User: The target is a nuclear transport factor 2 family protein from Nocardioides.

Target sequence: MTDLPPDLLPDLPPVVAAYVAADAGTDLDAFVALFAETAVVVDDGRTFSGREGVRSWKAQTTSEFTYETSLVSHERLAAGQHRVVGHLTGDFPGGEVDLTYTFVIAEEVIERLEIDA

Starting nanobody, numbered sequentially: QVQLVESGGGLVQPGGSLRLSCAASGFIYSIIAMGWYRQAPGKQRELVARFRVGSGIRYADSVKGRFTISGDNAKNTVYLQMNSLKPEDTAVYYCNAKVRLDEDVPVPEEYWGQGTQVTVSS

Co-folded model of the target and the binder:
């Protein structure tokens, strides 16, 4: 599990921390369970709907590249809406990048996730 | 200034293989995405294979199982291994990269290579 700096920990929703941990793991069912049945993921101009869409999306992220994610900032935008910046390091070209995750969370599950670079 | 330089194109018989490479040169703060598109005569440019860090790899349906994208973290370079080539794979192949030039500028910029010709002769 990737830990945030202490000044970010009190405000981070537990499901976001669970997302980072499950994303690094191999248990696809546990990953999908973090999302609402009607969840929407928007990533790289593509939209994936429902838990089956999330499952398909996560299965596609199995790539020839390996990476680790460190959360470096968190901002609450509105009730249930959170912007998180992750720093990724790995064996992909360039070796590092920052991604912005926008989570919409209700009832401790992810309703919407948008990933931007 | 950023430049993308493709190499590895050429003429090959059906069933053959080619390996394309694309090196990004110039000052780059981070690479967001890199990949390959192709354009056959009289057709629109189409995605072949592209990775975006954190999102995984996308392949066109017509190349899945035959083409593999890869890269190297010590180099700003992406590769496309093309196996079991068919005449319909004949096209100019273009490298594309989405990069951030500066830590303080949040908007990524997109670059294209000059293209490399791949010809699969019948």
């Amino acid at each position: 599990m990737t830990d945030l700096p202490p000044d970010l920990l009190p405000d981070l929703p537990p499901v976001v921390a669970a997302y980072v941990a499950a994303d690094a793991g191999t248990d696809l069912d546990a990953f999908v369970a973090l999302f609402a049945e009607t969840a929407v993921v928007v990533d790289d101009g593509r939209t994936f709907s429902g838990r089956e869409g999330v499952r398909s999306w996560k299965a596609q992220t199995t790539s020839e590249f390996t990476y680790e994610t460190s959360l470096v900032s968190h901002e609450r935008l509105a009730a249930g809406q959170h912007r998180v910046v992750g720093h990724l390091t790995g064996d992909f070209p360039g070796g590092e990048v920052d991604l912005t995750y926008t989570f919409v969370i209700a009832e401790e599950v992810i309703e919407r996730l948008e990933i931007d670079a | 200034q950023v430049q993308l330089v493709e190499s590895g194109g050429g003429l090959v018989q059906p069933g053959g293989s080619l390996r394309l490479s694309c090196a990004a040169s110039g000052f780059i703060y981070s690479i967001i995405a890199m990949g390959w598109y192709r354009q056959a005569p009289g057709k629109q440019r189409e995605l072949v294979a592209r990775f975006r860090v954190g999102s995984g790899i996308r392949y066109a349906d017509s190349v899945k199982g035959r083409f593999t994208i890869s890269g190297d973290n010590a180099k700003n370079t992406v590769y496309l291994q093309m196996n079991s080539l068919k005449p319909e794979d004949t096209a100019v192949y273009y490298c594309n990269a989405k990069v951030r030039l500066d830590e303080d500028v949040p908007v990524p910029e997109e670059y294209w290579g000059q293209g490399t010709q791949v010809t699969v002769s019948s």

All structures and outcomes here are computed predictions, with no binding measurements behind them.

The first mutant is R100K, in CDR3, where the binder's arginine only grazes target A117. What is the net effect on binding?

Model: No net effect is predicted, so the starting design remains the reference. Lysine keeps the positive charge and the same faint contact. Binder R52 loses its salt bridge to target D44, at no apparent cost.

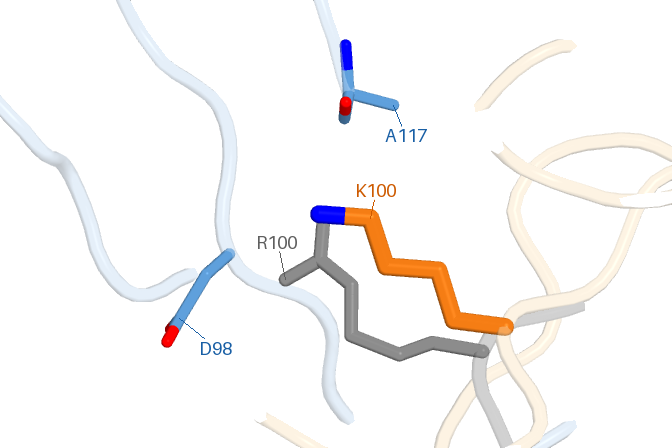
R100K beside target D98 and A117, with the old side chain gray, the new one orange and target residues blue. Only one of the repeated predictions is pictured each time, with dashes for its possible hydrogen bonds; the discussion ignores those that don't recur across predictions.

User: Binder R50, in CDR2, forms a salt bridge with target D44. Does R50L weaken binding?

Model: Yes, predicted binding is weaker. Leucine finds no lasting contact, binder R52 loses its hydrogen bond to the target's I115 backbone, and binder V53 trades target L88 for L99. The likely cause is the missing charge pair with D44, which a hydrocarbon side chain cannot replace.

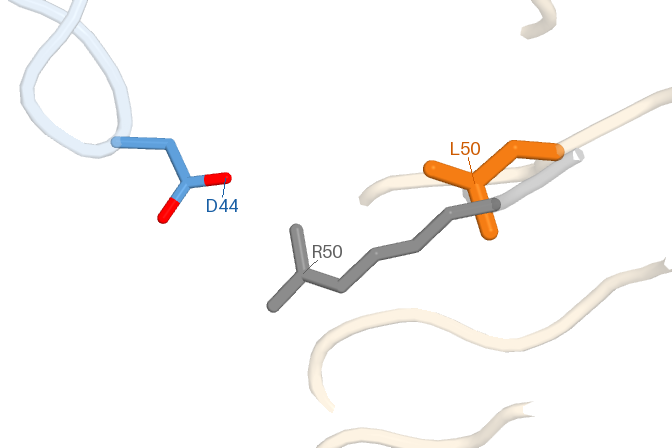
R50L with target D44.

User: In CDR2, binder R52 makes salt bridges with target D43 and D44 and a hydrogen bond to the I115 backbone. Does R52D make a better binder?

Model: No, a far worse one in the prediction, with no reliable docked structure. The edit puts a negative charge beside two target aspartates, so repulsion is a plausible reason.

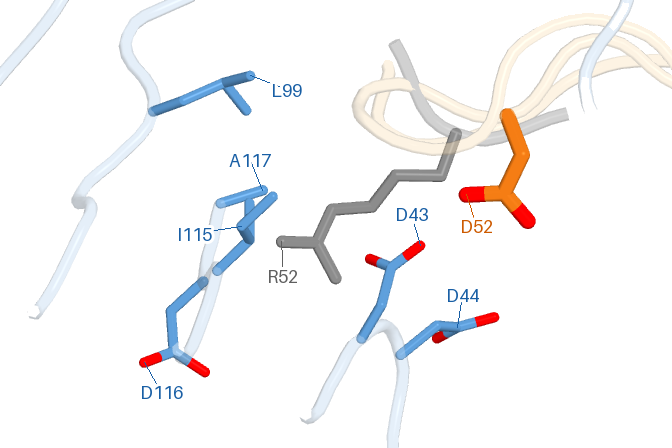
R52D with target D43, D44, L99 and I115 to A117.

User: What is the net effect of R100G, which removes the binder side chain grazing target A117?

Model: A net loss in predicted binding. Glycine has no stable contact, and the salt bridge from binder R52 to target D44 disappears, while binder G54 and N73 gain hydrogen bonds to target Y67 and G95. R100K loses that same bridge harmlessly, so the contacts explain little. Glycine may loosen CDR3, or the positive charge may matter.

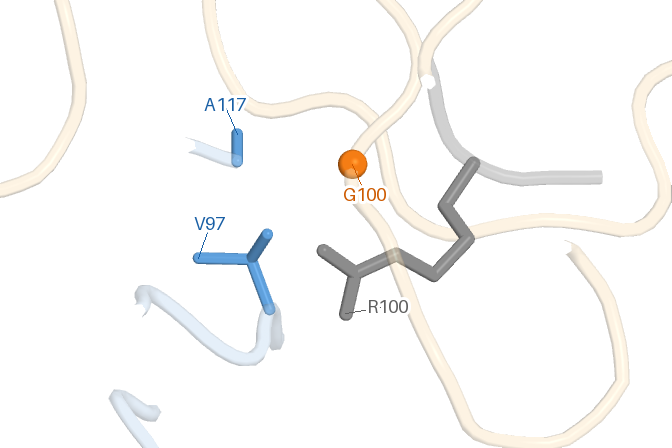
R100G near target V97 and A117, with the old binder laid onto the new pose.

User: Binder S55, in CDR2, hydrogen-bonds to target D43. Is S55P a weaker binder?

Model: Not weaker, just about equivalent in the prediction. Proline gives up the hydroxyl but rests against target W57 and I115, and its backbone hydrogen-bonds to W57. The new contacts may offset the lost one.

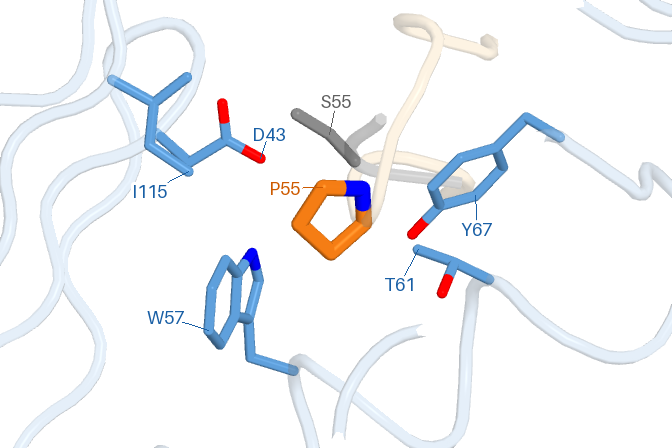
S55P with target D43, W57, T61, Y67 and I115.

User: Binder E103, in CDR3, has no lasting contact with the target. Does E103P improve the binder?

Model: No, predicted binding is much the same. Proline also stays clear of the target, which probably explains the tolerance. Binder N73 loses a hydrogen bond to the target's G90 backbone without evident harm.

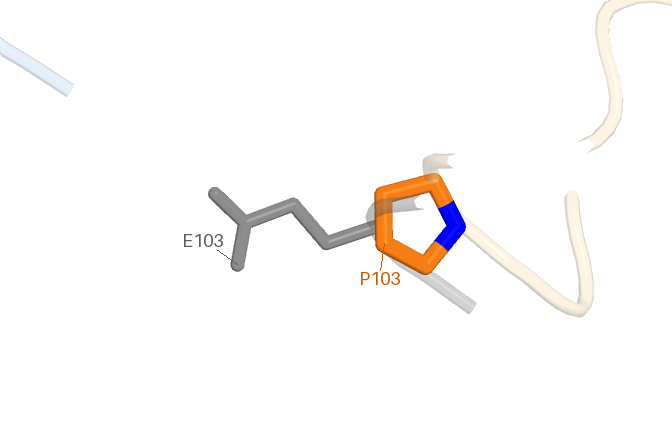
E103P, with no target residue close enough to be drawn.

User: In CDR1, binder I31 lies against target P93. What is the net effect of I31V?

Model: Essentially none is predicted. The shorter valine only brushes target P93 and V97, and binder N73 gains a backbone hydrogen bond with target G95. Close packing at position 31 seems dispensable.

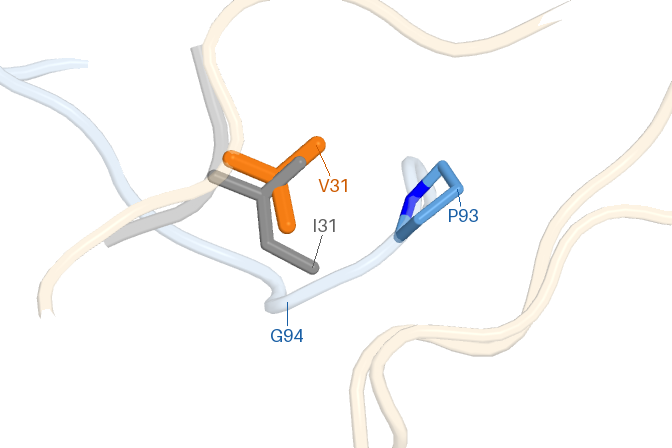
I31V with target P93 and G94.

User: R50D reverses the charge of the binder arginine that pairs with target D44. Does it weaken binding?

Model: Yes, the prediction is much weaker, and the complex has no dependable arrangement. Leucine merely removes the attraction to D44, whereas aspartate probably repels it. Together the two mutants argue for a positive charge here.

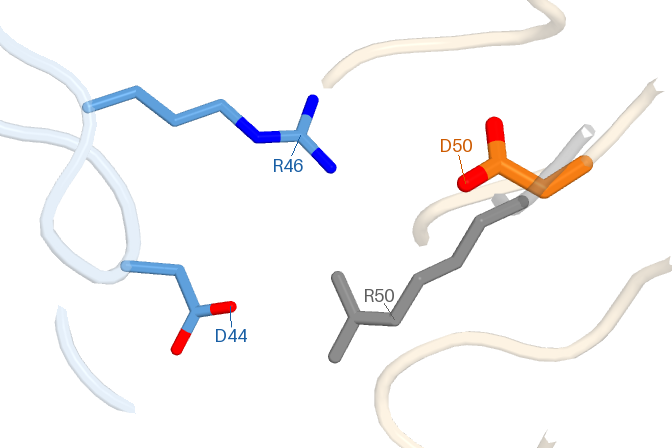
R50D with target D44 and R46.

User: Binder P108, in CDR3, just reaches target A117. Does P108S make a better binder?

Model: No, it is predicted to be about the same. Serine loses that marginal contact, while the backbone of binder G54 gains a hydrogen bond to target Y67. The proline apparently contributes little.

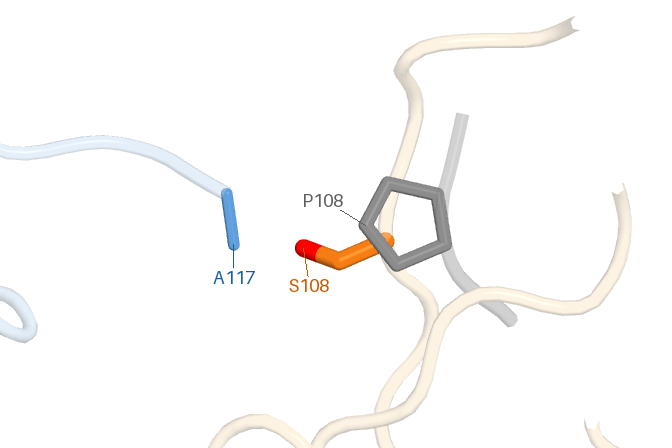
P108S with target A117.

User: Binder V53, in CDR2, nestles against target L88, F92 and V97. What is the net effect of V53W?

Model: A large net loss is predicted, with no trustworthy binding pose. Tryptophan suits greasy surroundings, but its double ring is probably too big for the space among these target side chains.

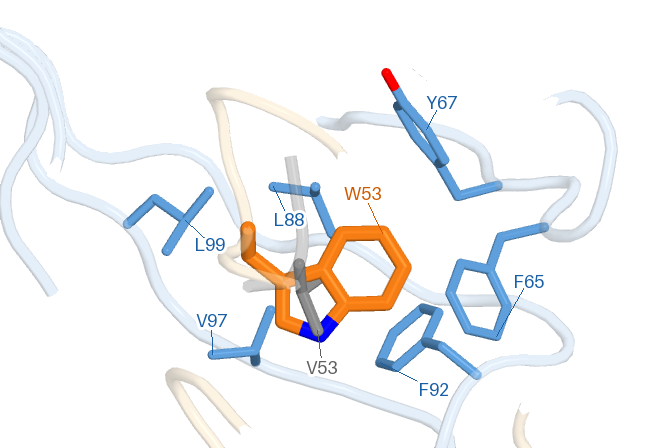
V53W with target F65, Y67, L88, F92, V97 and L99.

User: In CDR2, binder I57 lies along target S63, E64 and F65. Does I57T weaken binding?

Model: Not weaker; stronger, in fact, by prediction, and this mutant becomes the reference. Threonine only lightly touches target Q60, E64 and F65, but binder Y59 now packs against E64 and hydrogen-bonds to it. A smaller, polar residue may suit this largely polar loop and let the tyrosine come closer.

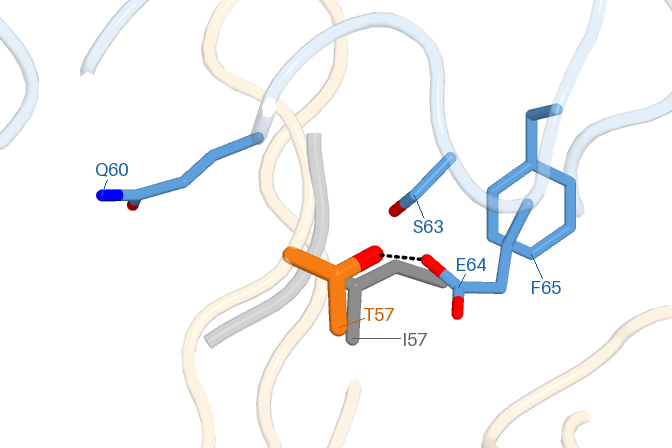
I57T with target Q60, S63, E64 and F65.

User: The binder's new T57 skims target Q60, E64 and F65. Does T57K make a better binder?

Model: No, it is predicted to be far worse. Lysine packs against target E64 and forms a salt bridge with it, but binder Y59 loses both its contacts with that glutamate. The long side chain seems to displace the tyrosine, and the new charge pair does not make up for it.

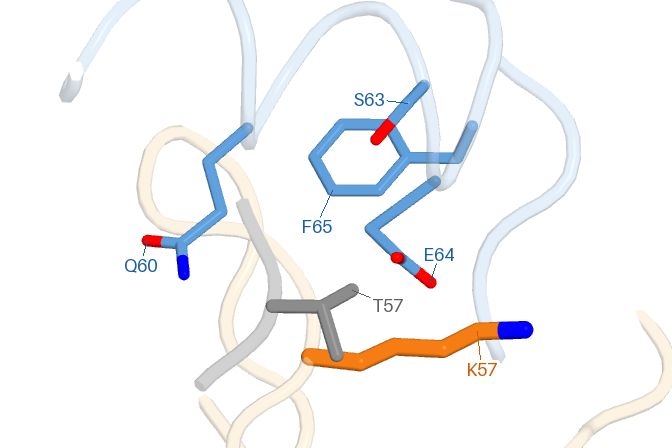
T57K with target Q60, S63, E64 and F65.

User: Binder S30, in CDR1, rests on target V97. What is the net effect of S30N?

Model: No appreciable change is predicted, so the edit is not kept. Asparagine still touches V97 and adds a hydrogen bond to the target's E96 backbone, and binder K98 gains a salt bridge to target D44. The contacts do not explain why these additions bring no benefit.

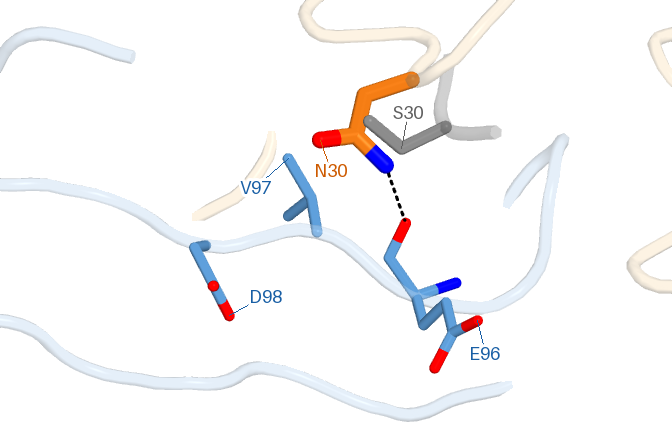
S30N with target E96, V97 and D98.

User: V53A shortens the binder valine that sits against target L88, F92 and V97. Does it weaken binding?

Model: No, predicted binding is stronger, and the reference now carries V53A/I57T. Alanine makes only light contact with target L88, V97 and L99. Binder K98 gains a salt bridge to target D44, though that also appears with S30N, which brings no gain. Considering the tryptophan result, the space is probably tight, and a methyl group may let CDR2 settle more comfortably.

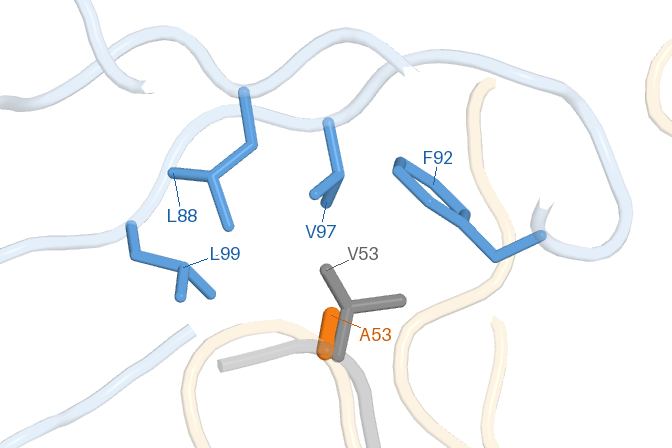
V53A with target L88, F92, V97 and L99.

User: The backbone of binder G54, in CDR2, hydrogen-bonds to target Y67. Does G54F improve the binder?

Model: No, the prediction is far worse and gives no convincing complex. The backbone lies close to the target here, probably leaving no room for a ring. The loop may also need a shape that glycine adopts most easily.

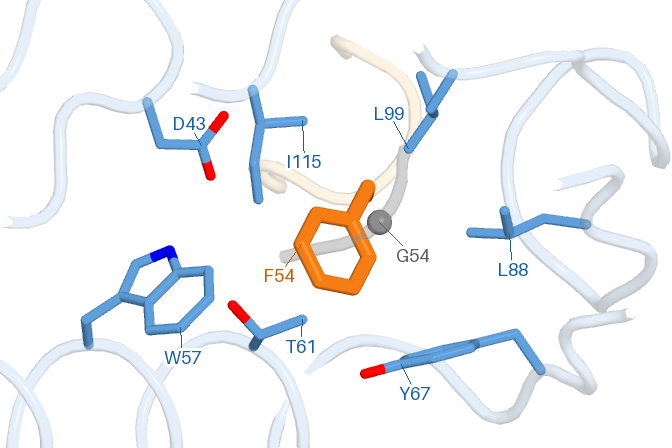
G54F with target D43, W57, T61, Y67, L88, L99 and I115.

User: What is the net effect of G54L, at the same binder glycine that bonds to target Y67?

Model: A large net loss in predicted binding. Leucine packs against target T61, Y67, L99 and I115, but the binder shifts. Although binder A53 and T57 gain contacts, its S30 leaves target V97, and its I31 and M34 leave target P93. Making room for the side chain seems to pull the CDR1 region away.

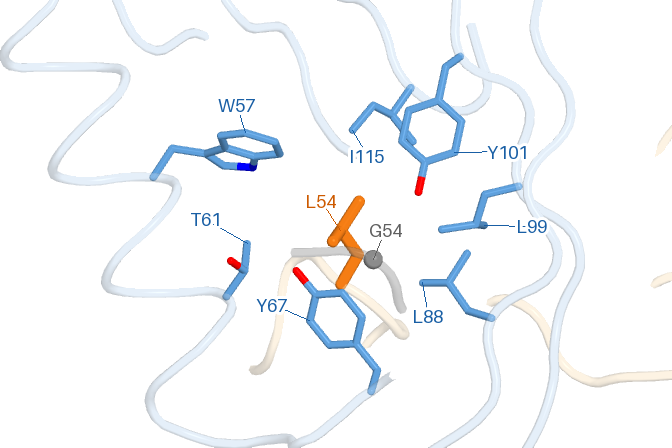
G54L with target W57, T61, Y67, L88, L99, Y101 and I115.

User: In the reference, binder R52 forms a salt bridge with target D43, packs against D44 and hydrogen-bonds to the I115 backbone. Does R52T weaken binding?

Model: No, it strengthens predicted binding, making R52T/V53A/I57T the reference. Threonine packs against target D44 and hydrogen-bonds to it. Binder S55 now rests on target W57, and binder R100 forms a salt bridge with target D116. Position 52 therefore seems not to need a positive charge: a compact hydroxyl group can serve D44 without the repulsion expected from aspartate, and may leave neighbors more room.

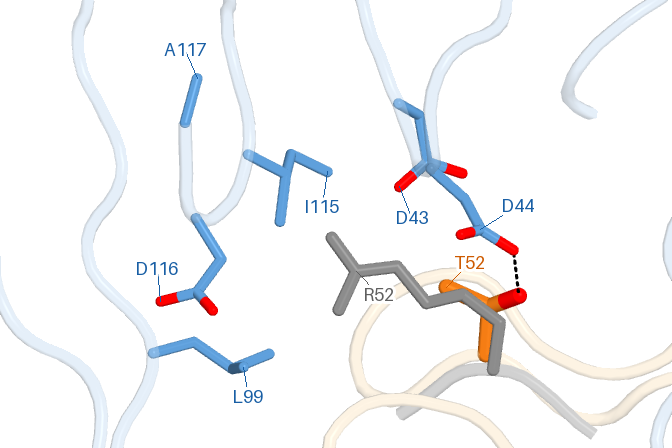
R52T with target D43, D44, L99 and I115 to A117.

User: Binder T57 now makes backbone hydrogen bonds with target T62. Does T57I, restoring the original residue, make a better binder?

Model: No, a far worse one by prediction. Isoleucine packs against target E64 and F65, but the bonds to T62 are gone. Binder T68 takes over from binder I69 in touching E64, and binder R100 loses its bridge to target D116. As with lysine, a larger side chain probably keeps this stretch from seating closely.

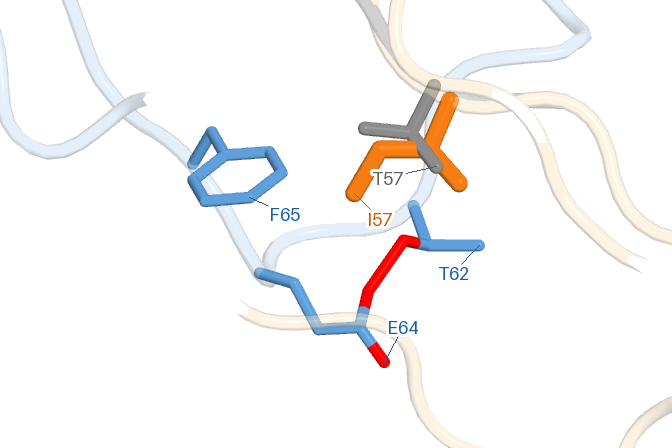
T57I with target T62, E64 and F65.

User: Which design is best overall?

Model: The R52T/V53A/I57T mutant, which is predicted to bind far better than the starting design and has a confidently modelled interface. All three edits put a smaller side chain into CDR2.

Final sequence: QVQLVESGGGLVQPGGSLRLSCAASGFIYSIIAMGWYRQAPGKQRELVARFTAGSGTRYADSVKGRFTISGDNAKNTVYLQMNSLKPEDTAVYYCNAKVRLDEDVPVPEEYWGQGTQVTVSS

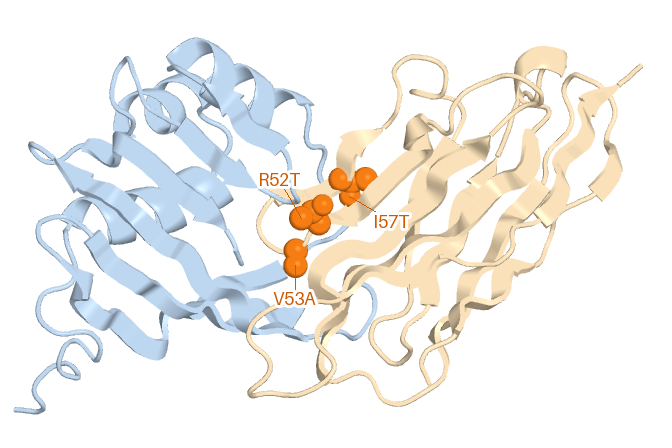
The whole final complex, with the target pale blue, the binder pale orange and side chains that differ from the start as orange spheres.

User: What does this target want from a binder?

Model: The predictions favor a compact CDR2 that fits closely, with positive and polar groups facing the target's aspartates. Target D44 gathers salt bridges from binder R50, R58 and K98 and a hydrogen bond from T52. Of the residues tried, arginine does best at binder position 50 and threonine at 52. Position 100, whose arginine ends up paired with target D116, accepts lysine in the starting design but does worse with glycine.

Toward the hydrophobic patch around target L88, V97 and L99, the predictions favor alanine at binder position 53 and glycine at 54. Threonine is preferred at 57, where the backbone bonds to target T62 while binder Y59 engages target E64. Binder F51 lies against target F65, F92 and P93, and framework residues D72, N73 and K75 bond to the target's G94 and G95 backbone, though none of these is tested by an edit. The substitutions tried at binder positions 30, 31, 55, 103 and 108 make little difference.

The predictions argue against aspartate at 50 or 52, leucine at 50, bulky side chains at 53 or 54, and lysine or isoleucine at 57, even when the larger residue makes attractive contacts of its own.